Mutating a nanobody against an HxlR family regulator

The target was an HxlR family transcriptional regulator from Actinomycetes, possibly a single domain of it: MTELRLEEAVARNWDVLKQTCPSRTALTKITSTCTALTLLALGEMRQRFSDLQAAVGGISRKTLSDTLRHLERDGIVARHEMSTMPRRVDYELTPLGRTLLEPLTVLIRWTETHFDDILAARAHYDAQAAGTA

The starting binder was a nanobody, numbered here sequentially along its chain: QVQLQESGGGLVQAGGSLRLSCAASGSSLSFYAVGWYRQAPGKEREFVAGINVLNRTDYADSVKGRFTISRDNDTVYLQMNSLKPEDTAVYYCAARRFFLTLRGREPSYWGQGTQVTVSS

Predicted starting complex, target first:
Amino acid sequence: MTELRLEEAVARNWDVLKQTCPSRTALTKITSTCTALTLLALGEMRQRFSDLQAAVGGISRKTLSDTLRHLERDGIVARHEMSTMPRRVDYELTPLGRTLLEPLTVLIRWTETHFDDILAARAHYDAQAAGTA
Amino acid sequence: QVQLQESGGGLVQAGGSLRLSCAASGSSLSFYAVGWYRQAPGKEREFVAGINVLNRTDYADSVKGRFTISRDNDTVYLQMNSLKPEDTAVYYCAARRFFLTLRGREPSYWGQGTQVTVSS
Repeated sequence: MTELRLEEAVARNWDVLKQTCPSRTALTKITSTCTALTLLALGEMRQRFSDLQAAVGGISRKTLSDTLRHLERDGIVARHEMSTMPRRVDYELTPLGRTLLEPLTVLIRWTETHFDDILAARAHYDAQAAGTA
Repeated sequence: QVQLQESGGGLVQAGGSLRLSCAASGSSLSFYAVGWYRQAPGKEREFVAGINVLNRTDYADSVKGRFTISRDNDTVYLQMNSLKPEDTAVYYCAARRFFLTLRGREPSYWGQGTQVTVSS
């Protein structure tokens, strides 16, 4: 993927169907499971790191930290450092980030609604593959 | 701004059924967590059932097995079966956008309520 320069981004209409389009990297990130679930959890309210980790079951500290850093870099999440004792860092969605909540909710619902159909298709496929092997 | 409207309340004999509906004017409830609450005369408002944006459901113990909450994207329903006189109350629909938690958080919007009366 070609690294994106700010000047180049401002001047272009993005076309995700083109192999070289840099906007594909954003699509890939926001559709990853860890990112999608983190964003959905932040849709409820601003949250501190430990609350997000609990809400996204099974996510490691490193994975969540990397996810939040990338989202902050892309302007999707805002990080707030509080001067309390103990020190507290909160995260919230930016206005840009909030525009992602509806599409991500639709994708997650699709997955949960149709997972029985996916499992049935996998079972059929696996039975046919075993029969031909 | 969302304005919620309940419908489907009324008078029914014990053992009967009612189906309550909750809809939002000018908006879809598809991206809302929605809860049903009820308030009997002289009592505090209590949680009955809820459904979040991922269609996870929760029920008060007093209604489990008798009530079912569901959603068809735009409208939320509460199917109430095996009704008892103790279920007599004003039933309120309440909503909060993109809310995963079903209890313990104050809803952002409340409907005006619909009366359910169960006679013996």

The site was mostly helical. One part comprised target Leu40, Ala41, Gly43 and Glu44, with Met45 in the adjoining loop. The other ran from Arg98 to Glu112, mixing nonpolar Leu101, Val106 and Ile108 with polar Thr105 and charged Glu102 and Arg109. All structures, and all verdicts on whether binding rose, fell or held, came from computation rather than measurement. Each variant was compared with the parent sequence, meaning the best design up to that point.

The first variant had methionine in place of Phe99 in CDR3, a mutation predicted to be neutral. Both side chains lay against target Glu44, so the aromatic ring seemed to offer nothing special there. The parent sequence was kept.

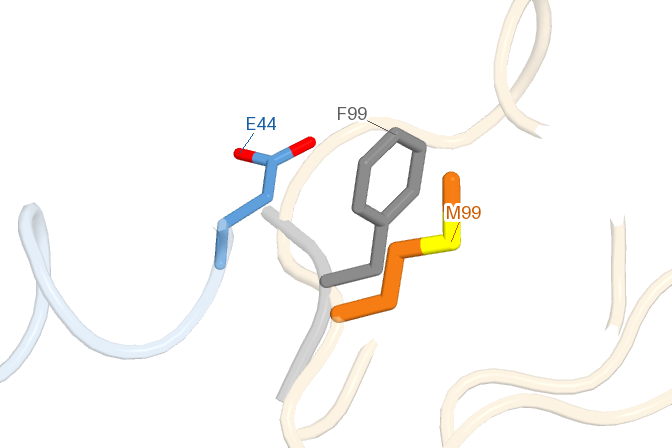
Methionine in place of Phe99 near target Glu44, with the old side chain gray, the new one orange and target residues blue. Throughout, dashed lines are the polar contacts of just the one model drawn; the text follows the consensus of the predictions, so the two can differ.

With valine in place of Leu54 in CDR2, computed binding went down. Leucine had rested against target Leu40 and Ile108, whereas the variant could not be placed reliably on the target. Valine, one carbon shorter, may have fallen short of this nonpolar patch.

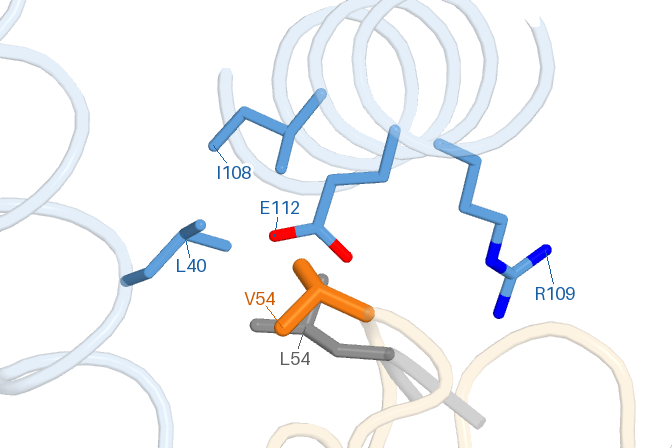
Valine in place of Leu54, with target Leu40, Ile108, Arg109 and Glu112.

Glycine in place of Phe99 was predicted to improve binding. Position 99 lost its steady contact with target Glu44, but binder Arg97 now lay against that glutamate and formed a salt bridge with it, while binder Arg96 reached target Met45. Removing a bulky side chain may have let the loop bring a better partner to the acid. This variant became the parent sequence.

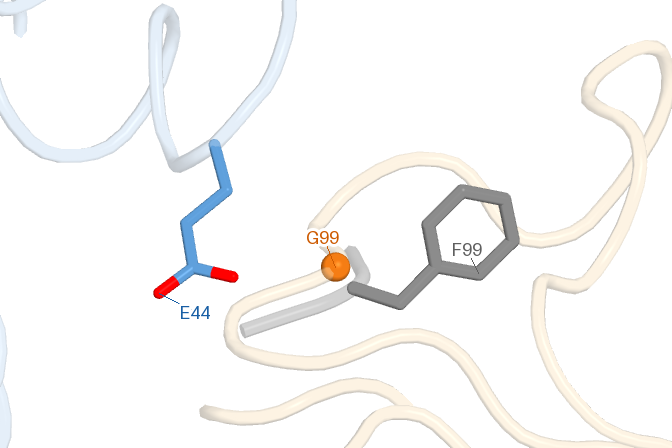
Glycine in place of Phe99, with target Glu44.

Glutamate in place of Leu54 was predicted to be strongly deleterious. Leucine had touched target Ile108 in the new parent sequence, and the variant had no dependable binding geometry. A carboxylate would be poorly suited to a nonpolar neighbor and might also be repelled by target Glu112.

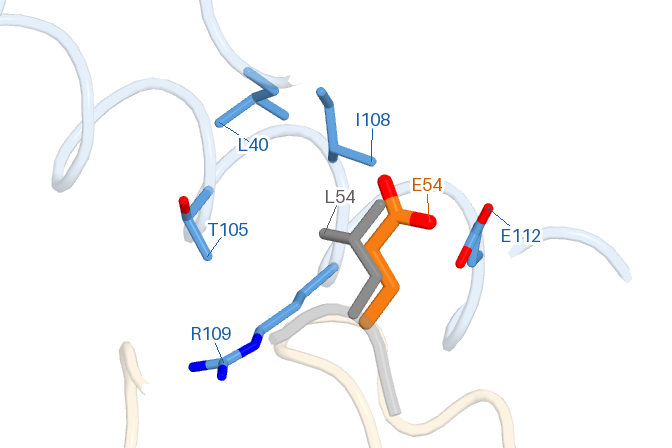
Glutamate in place of Leu54, overlaid on the parent's pose, with target Leu40, Thr105, Ile108, Arg109 and Glu112.

Two CDR1 mutations came next, arginine in place of Ser30 and leucine in place of Phe31, and computed binding fell. Arg30 kept the backbone hydrogen bond to target Arg109 but lost serine's additional one. Leu31 touched target Glu102 and Thr105 without reaching Val106, as phenylalanine had. The salt bridge from binder Arg97 to target Glu44 also disappeared. This variant alone could not separate the two mutations.

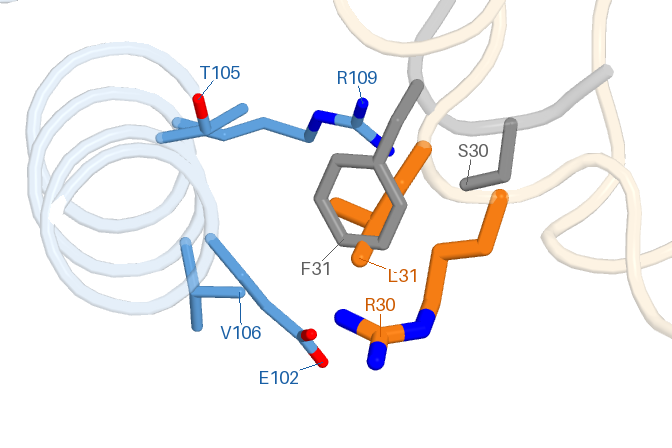
Arginine in place of Ser30 and leucine in place of Phe31, with target Glu102, Thr105, Val106 and Arg109.

On its own, leucine in place of Phe31 was predicted to impair binding. Contact with target Val106 was again lost, as was one hydrogen bond from binder Ser30 to target Arg109, and new polar contacts between CDR3 and target Glu44 did not compensate. The broad ring apparently covered the helix better. Leucine could thus account for the preceding decline, leaving the effect of Arg30 uncertain.

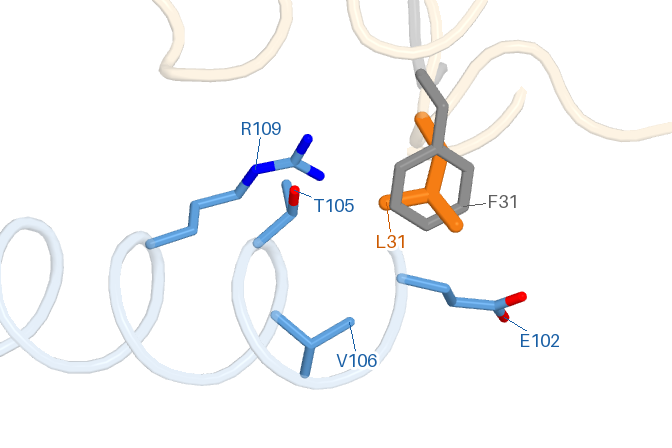
Leucine in place of Phe31, with target Glu102, Thr105, Val106 and Arg109.

Isoleucine in place of Phe31, together with serine in place of Arg97, lowered computed binding. Ile31 touched only target Glu102, and Ser97 gave up arginine's salt bridges to target Glu44 and Glu102, although binder Arg96 took over the one to Glu44. Either the reduced coverage or the missing charge could have been responsible.

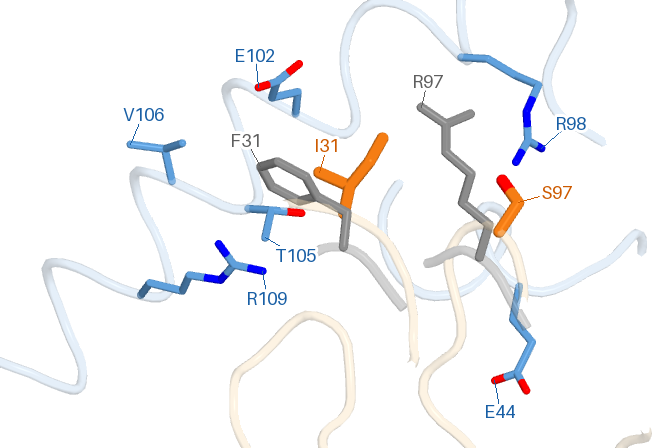
Isoleucine in place of Phe31 and serine in place of Arg97, with target Glu44, Arg98, Glu102, Thr105, Val106 and Arg109.

When tyrosine was put in place of Leu54, computed binding dropped sharply. The ring kept the contact with target Ile108 and added one with Glu112, while binder Arg97 left target Glu44 and other CDR3 residues engaged it instead. These contacts did not explain so large a decline, though the ring may have been too bulky.

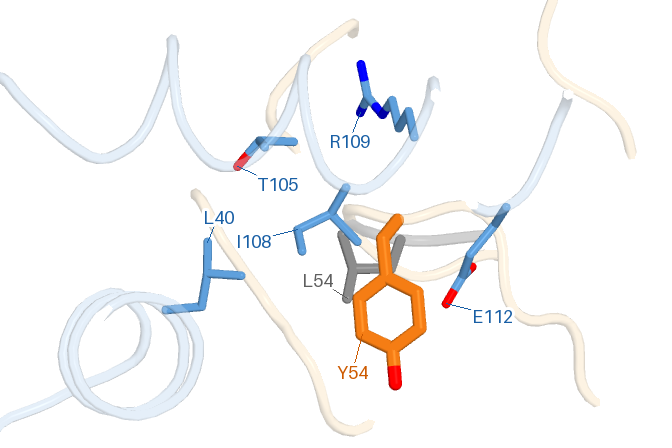
Tyrosine in place of Leu54, with target Leu40, Thr105, Ile108, Arg109 and Glu112.

Isoleucine in place of Leu54 left predicted binding essentially unchanged. It met target Ile108 as leucine had. Alongside valine, glutamate and tyrosine, this suggested a preference for an aliphatic side chain of leucine's size. The parent sequence retained Leu54.

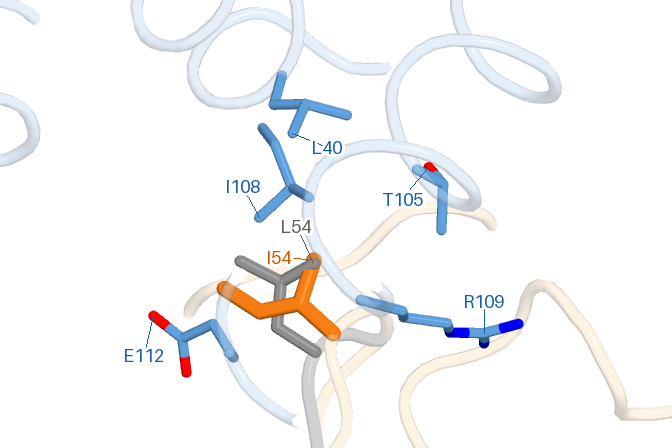
Isoleucine in place of Leu54, with target Leu40, Thr105, Ile108, Arg109 and Glu112.

Histidine in place of Arg56 in CDR2, with glycine in place of Arg105 in CDR3, was predicted to be strongly beneficial. The salt bridge from position 56 to target Glu112 gave way to a hydrogen bond and close packing, and position 105 let go of target Met45. Among other shifts, binder Arg96 hydrogen-bonded to the backbone of target Glu44, the backbone of binder Leu100 bonded to the same residue, and binder Phe98 reached target Gly43. CDR3 may have seated more snugly, but neither mutation could be credited alone. Both passed into the parent sequence.

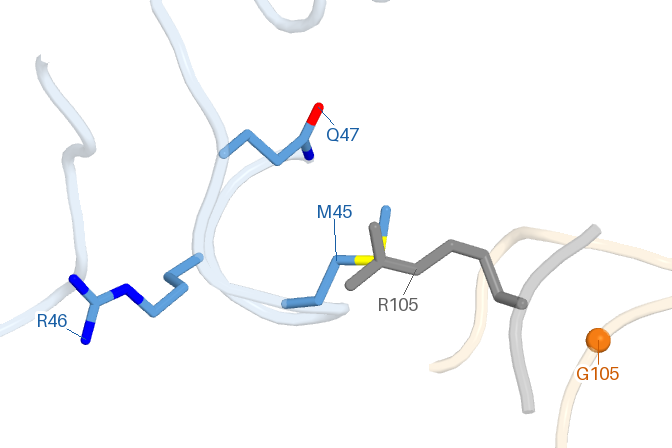
Glycine in place of Arg105, with target Met45, Arg46 and Gln47.

Tyrosine in place of Thr101 in CDR3 sent computed binding down. Threonine had hydrogen-bonded to target Glu44 through both backbone and side chain. Tyrosine instead bonded to target Gln47 and leaned on it and Ala55, and binder Leu100 lost its backbone bond to Glu44. Although binder Arg97 regained its salt bridge there, a small hydroxyl-bearing residue seemed to suit this glutamate better.

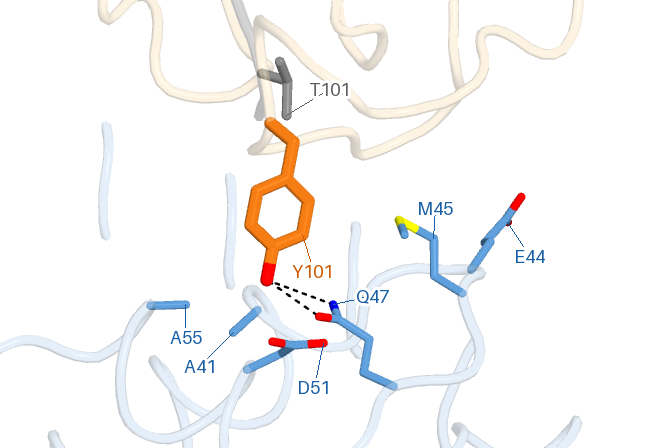
Tyrosine in place of Thr101, with target Ala41, Glu44, Met45, Gln47, Asp51 and Ala55.

Valine in place of Phe31, combined with tyrosine in place of Leu100, was predicted to impair binding severely. No trustworthy complex emerged. Valine probably could not span target Glu102, Thr105 and Val106, and tyrosine may have crowded the loop where Leu100 had bonded to target Glu44, but their shares were unknown.

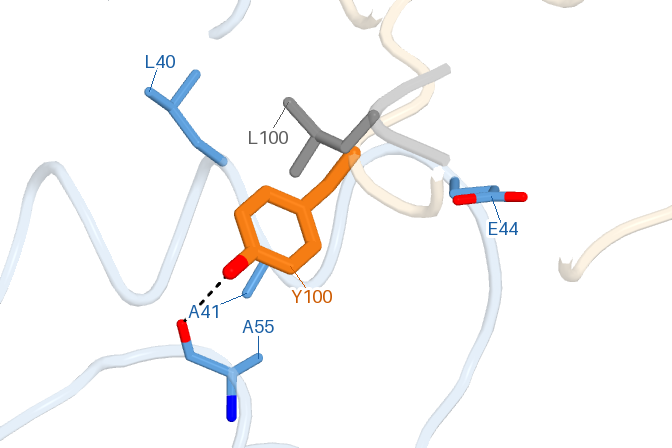
Tyrosine in place of Leu100, with target Leu40, Ala41, Glu44 and Ala55.

The next variant carried asparagine in place of Ser30 and proline in place of Phe98, and its computed binding fell steeply. Its position on the target was uncertain. Ser30 had made a backbone hydrogen bond to target Arg109, and Phe98 had lain across target Gly43, Leu101 and Glu102. Proline both removes the aromatic ring and restricts the backbone, making it a plausible, though unproven, cause.

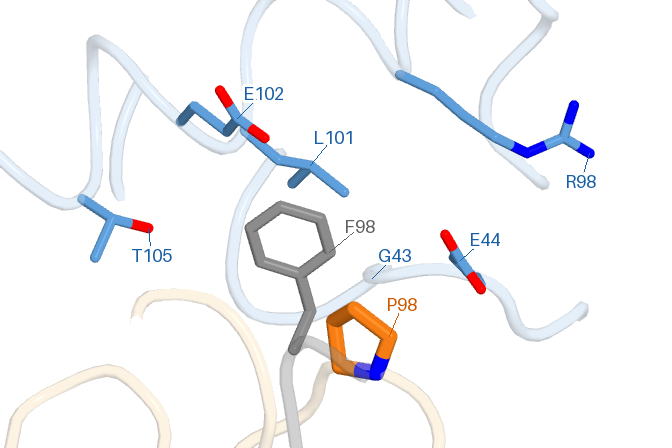
Proline in place of Phe98, with target Gly43, Glu44, Arg98, Leu101, Glu102 and Thr105.

For glutamine in place of Asn55 and isoleucine in place of Leu100, the prediction was a large loss of binding. Position 55 only grazed target Arg109 in either form. Ile100 kept the backbone bond to target Glu44 and added contact with Ala41, while binder Arg96 traded its bond to the Glu44 backbone for a salt bridge. These modest differences offered no clear explanation.

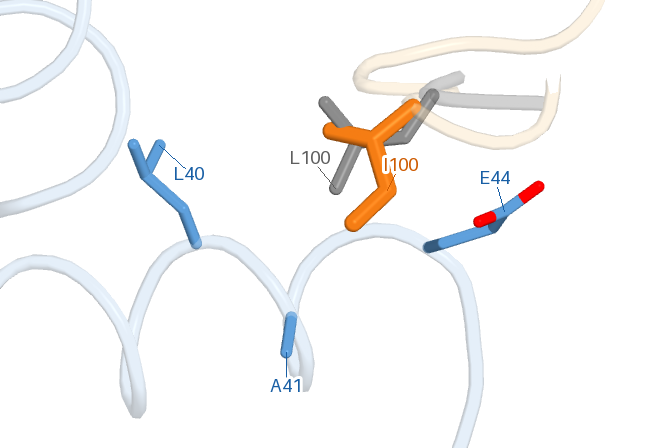
Isoleucine in place of Leu100, with target Leu40, Ala41 and Glu44.

Isoleucine in place of Phe31, paired with arginine in place of His56, was predicted to be highly deleterious. The variant could not be positioned with confidence. It gave up both the ring that had covered target Glu102, Thr105 and Val106 and the histidine that had fitted against target Glu112. Because Phe31 changed too, it did not establish the value of histidine alone.

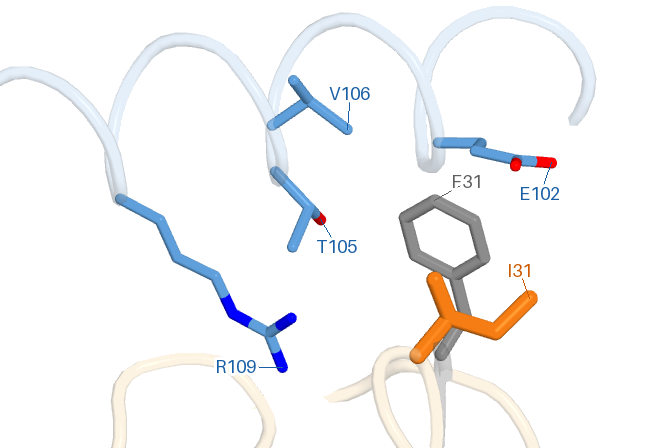
Isoleucine in place of Phe31, with target Glu102, Thr105, Val106 and Arg109.

With histidine in place of Phe98 and asparagine in place of Gly99, computed binding went far down, and the complex was poorly defined. Histidine offered a smaller, more polar ring to target Leu101, while asparagine restored a side chain where glycine had merely brushed target Glu44. Either might have unsettled CDR3.

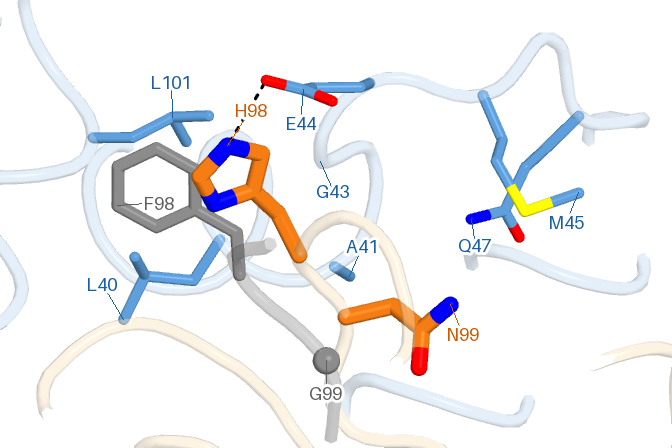
Histidine in place of Phe98 and asparagine in place of Gly99, with target Leu40, Ala41, Gly43, Glu44, Met45, Gln47 and Leu101.

Leucine in place of Phe98, as a single mutation, was predicted to impair binding greatly. The parent's contacts with target Gly43, Leu101 and Glu102 gave way to an unreliable model. Nonpolar character alone seemed insufficient to replace a flat ring that bridged both parts of the site.

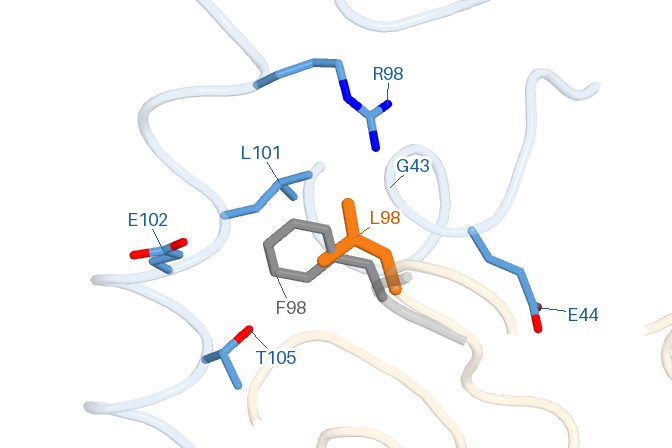
Leucine in place of Phe98, overlaid on the parent's pose, with target Gly43, Glu44, Arg98, Leu101, Glu102 and Thr105.

Serine in place of Phe98 brought a steep fall in computed binding. Again no convincing arrangement was found. A small polar side chain would leave target Gly43 and Leu101 uncovered, consistent with the ring serving as an anchor.

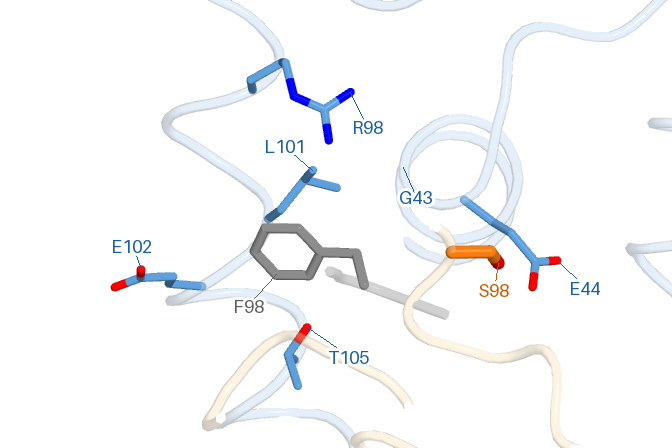
Serine in place of Phe98, overlaid on the parent's pose, with target Gly43, Glu44, Arg98, Leu101, Glu102 and Thr105.

The best design therefore carried histidine in place of Arg56 and glycine in place of both Phe99 and Arg105. It had a confidently modelled interface and was predicted to bind far better than the starting nanobody: QVQLQESGGGLVQAGGSLRLSCAASGSSLSFYAVGWYRQAPGKEREFVAGINVLNHTDYADSVKGRFTISRDNDTVYLQMNSLKPEDTAVYYCAARRFGLTLRGGEPSYWGQGTQVTVSS

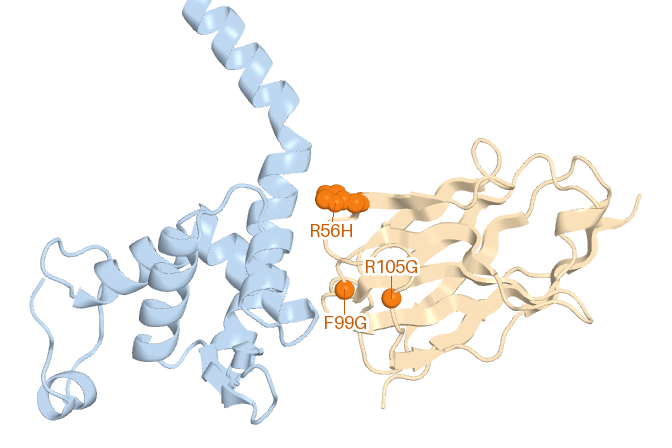
The whole final complex, with the target pale blue, the binder pale orange and the mutated side chains shown as orange spheres.

Against this target, the predictions favored two aromatic anchors: binder Phe31 over target Glu102, Thr105 and Val106, and binder Phe98 over target Gly43, Leu101 and Glu102. They also favored leucine or isoleucine at binder position 54, beside target Ile108. Around this core, target Glu44 took hydrogen bonds from binder Arg96, Thr101 and the Leu100 backbone, target Glu102 paired with binder Arg97, and target Arg109 bonded to the backbone of binder Ser30 and Val53.

Glycine was preferred at binder position 99, and histidine at 56, facing target Glu112, was favored in combination with glycine at 105. The changes to avoid, by these predictions, were smaller side chains at 31 or 98, a shorter, acidic or aromatic residue at 54, and a bulky ring at 101, even when such changes added contacts.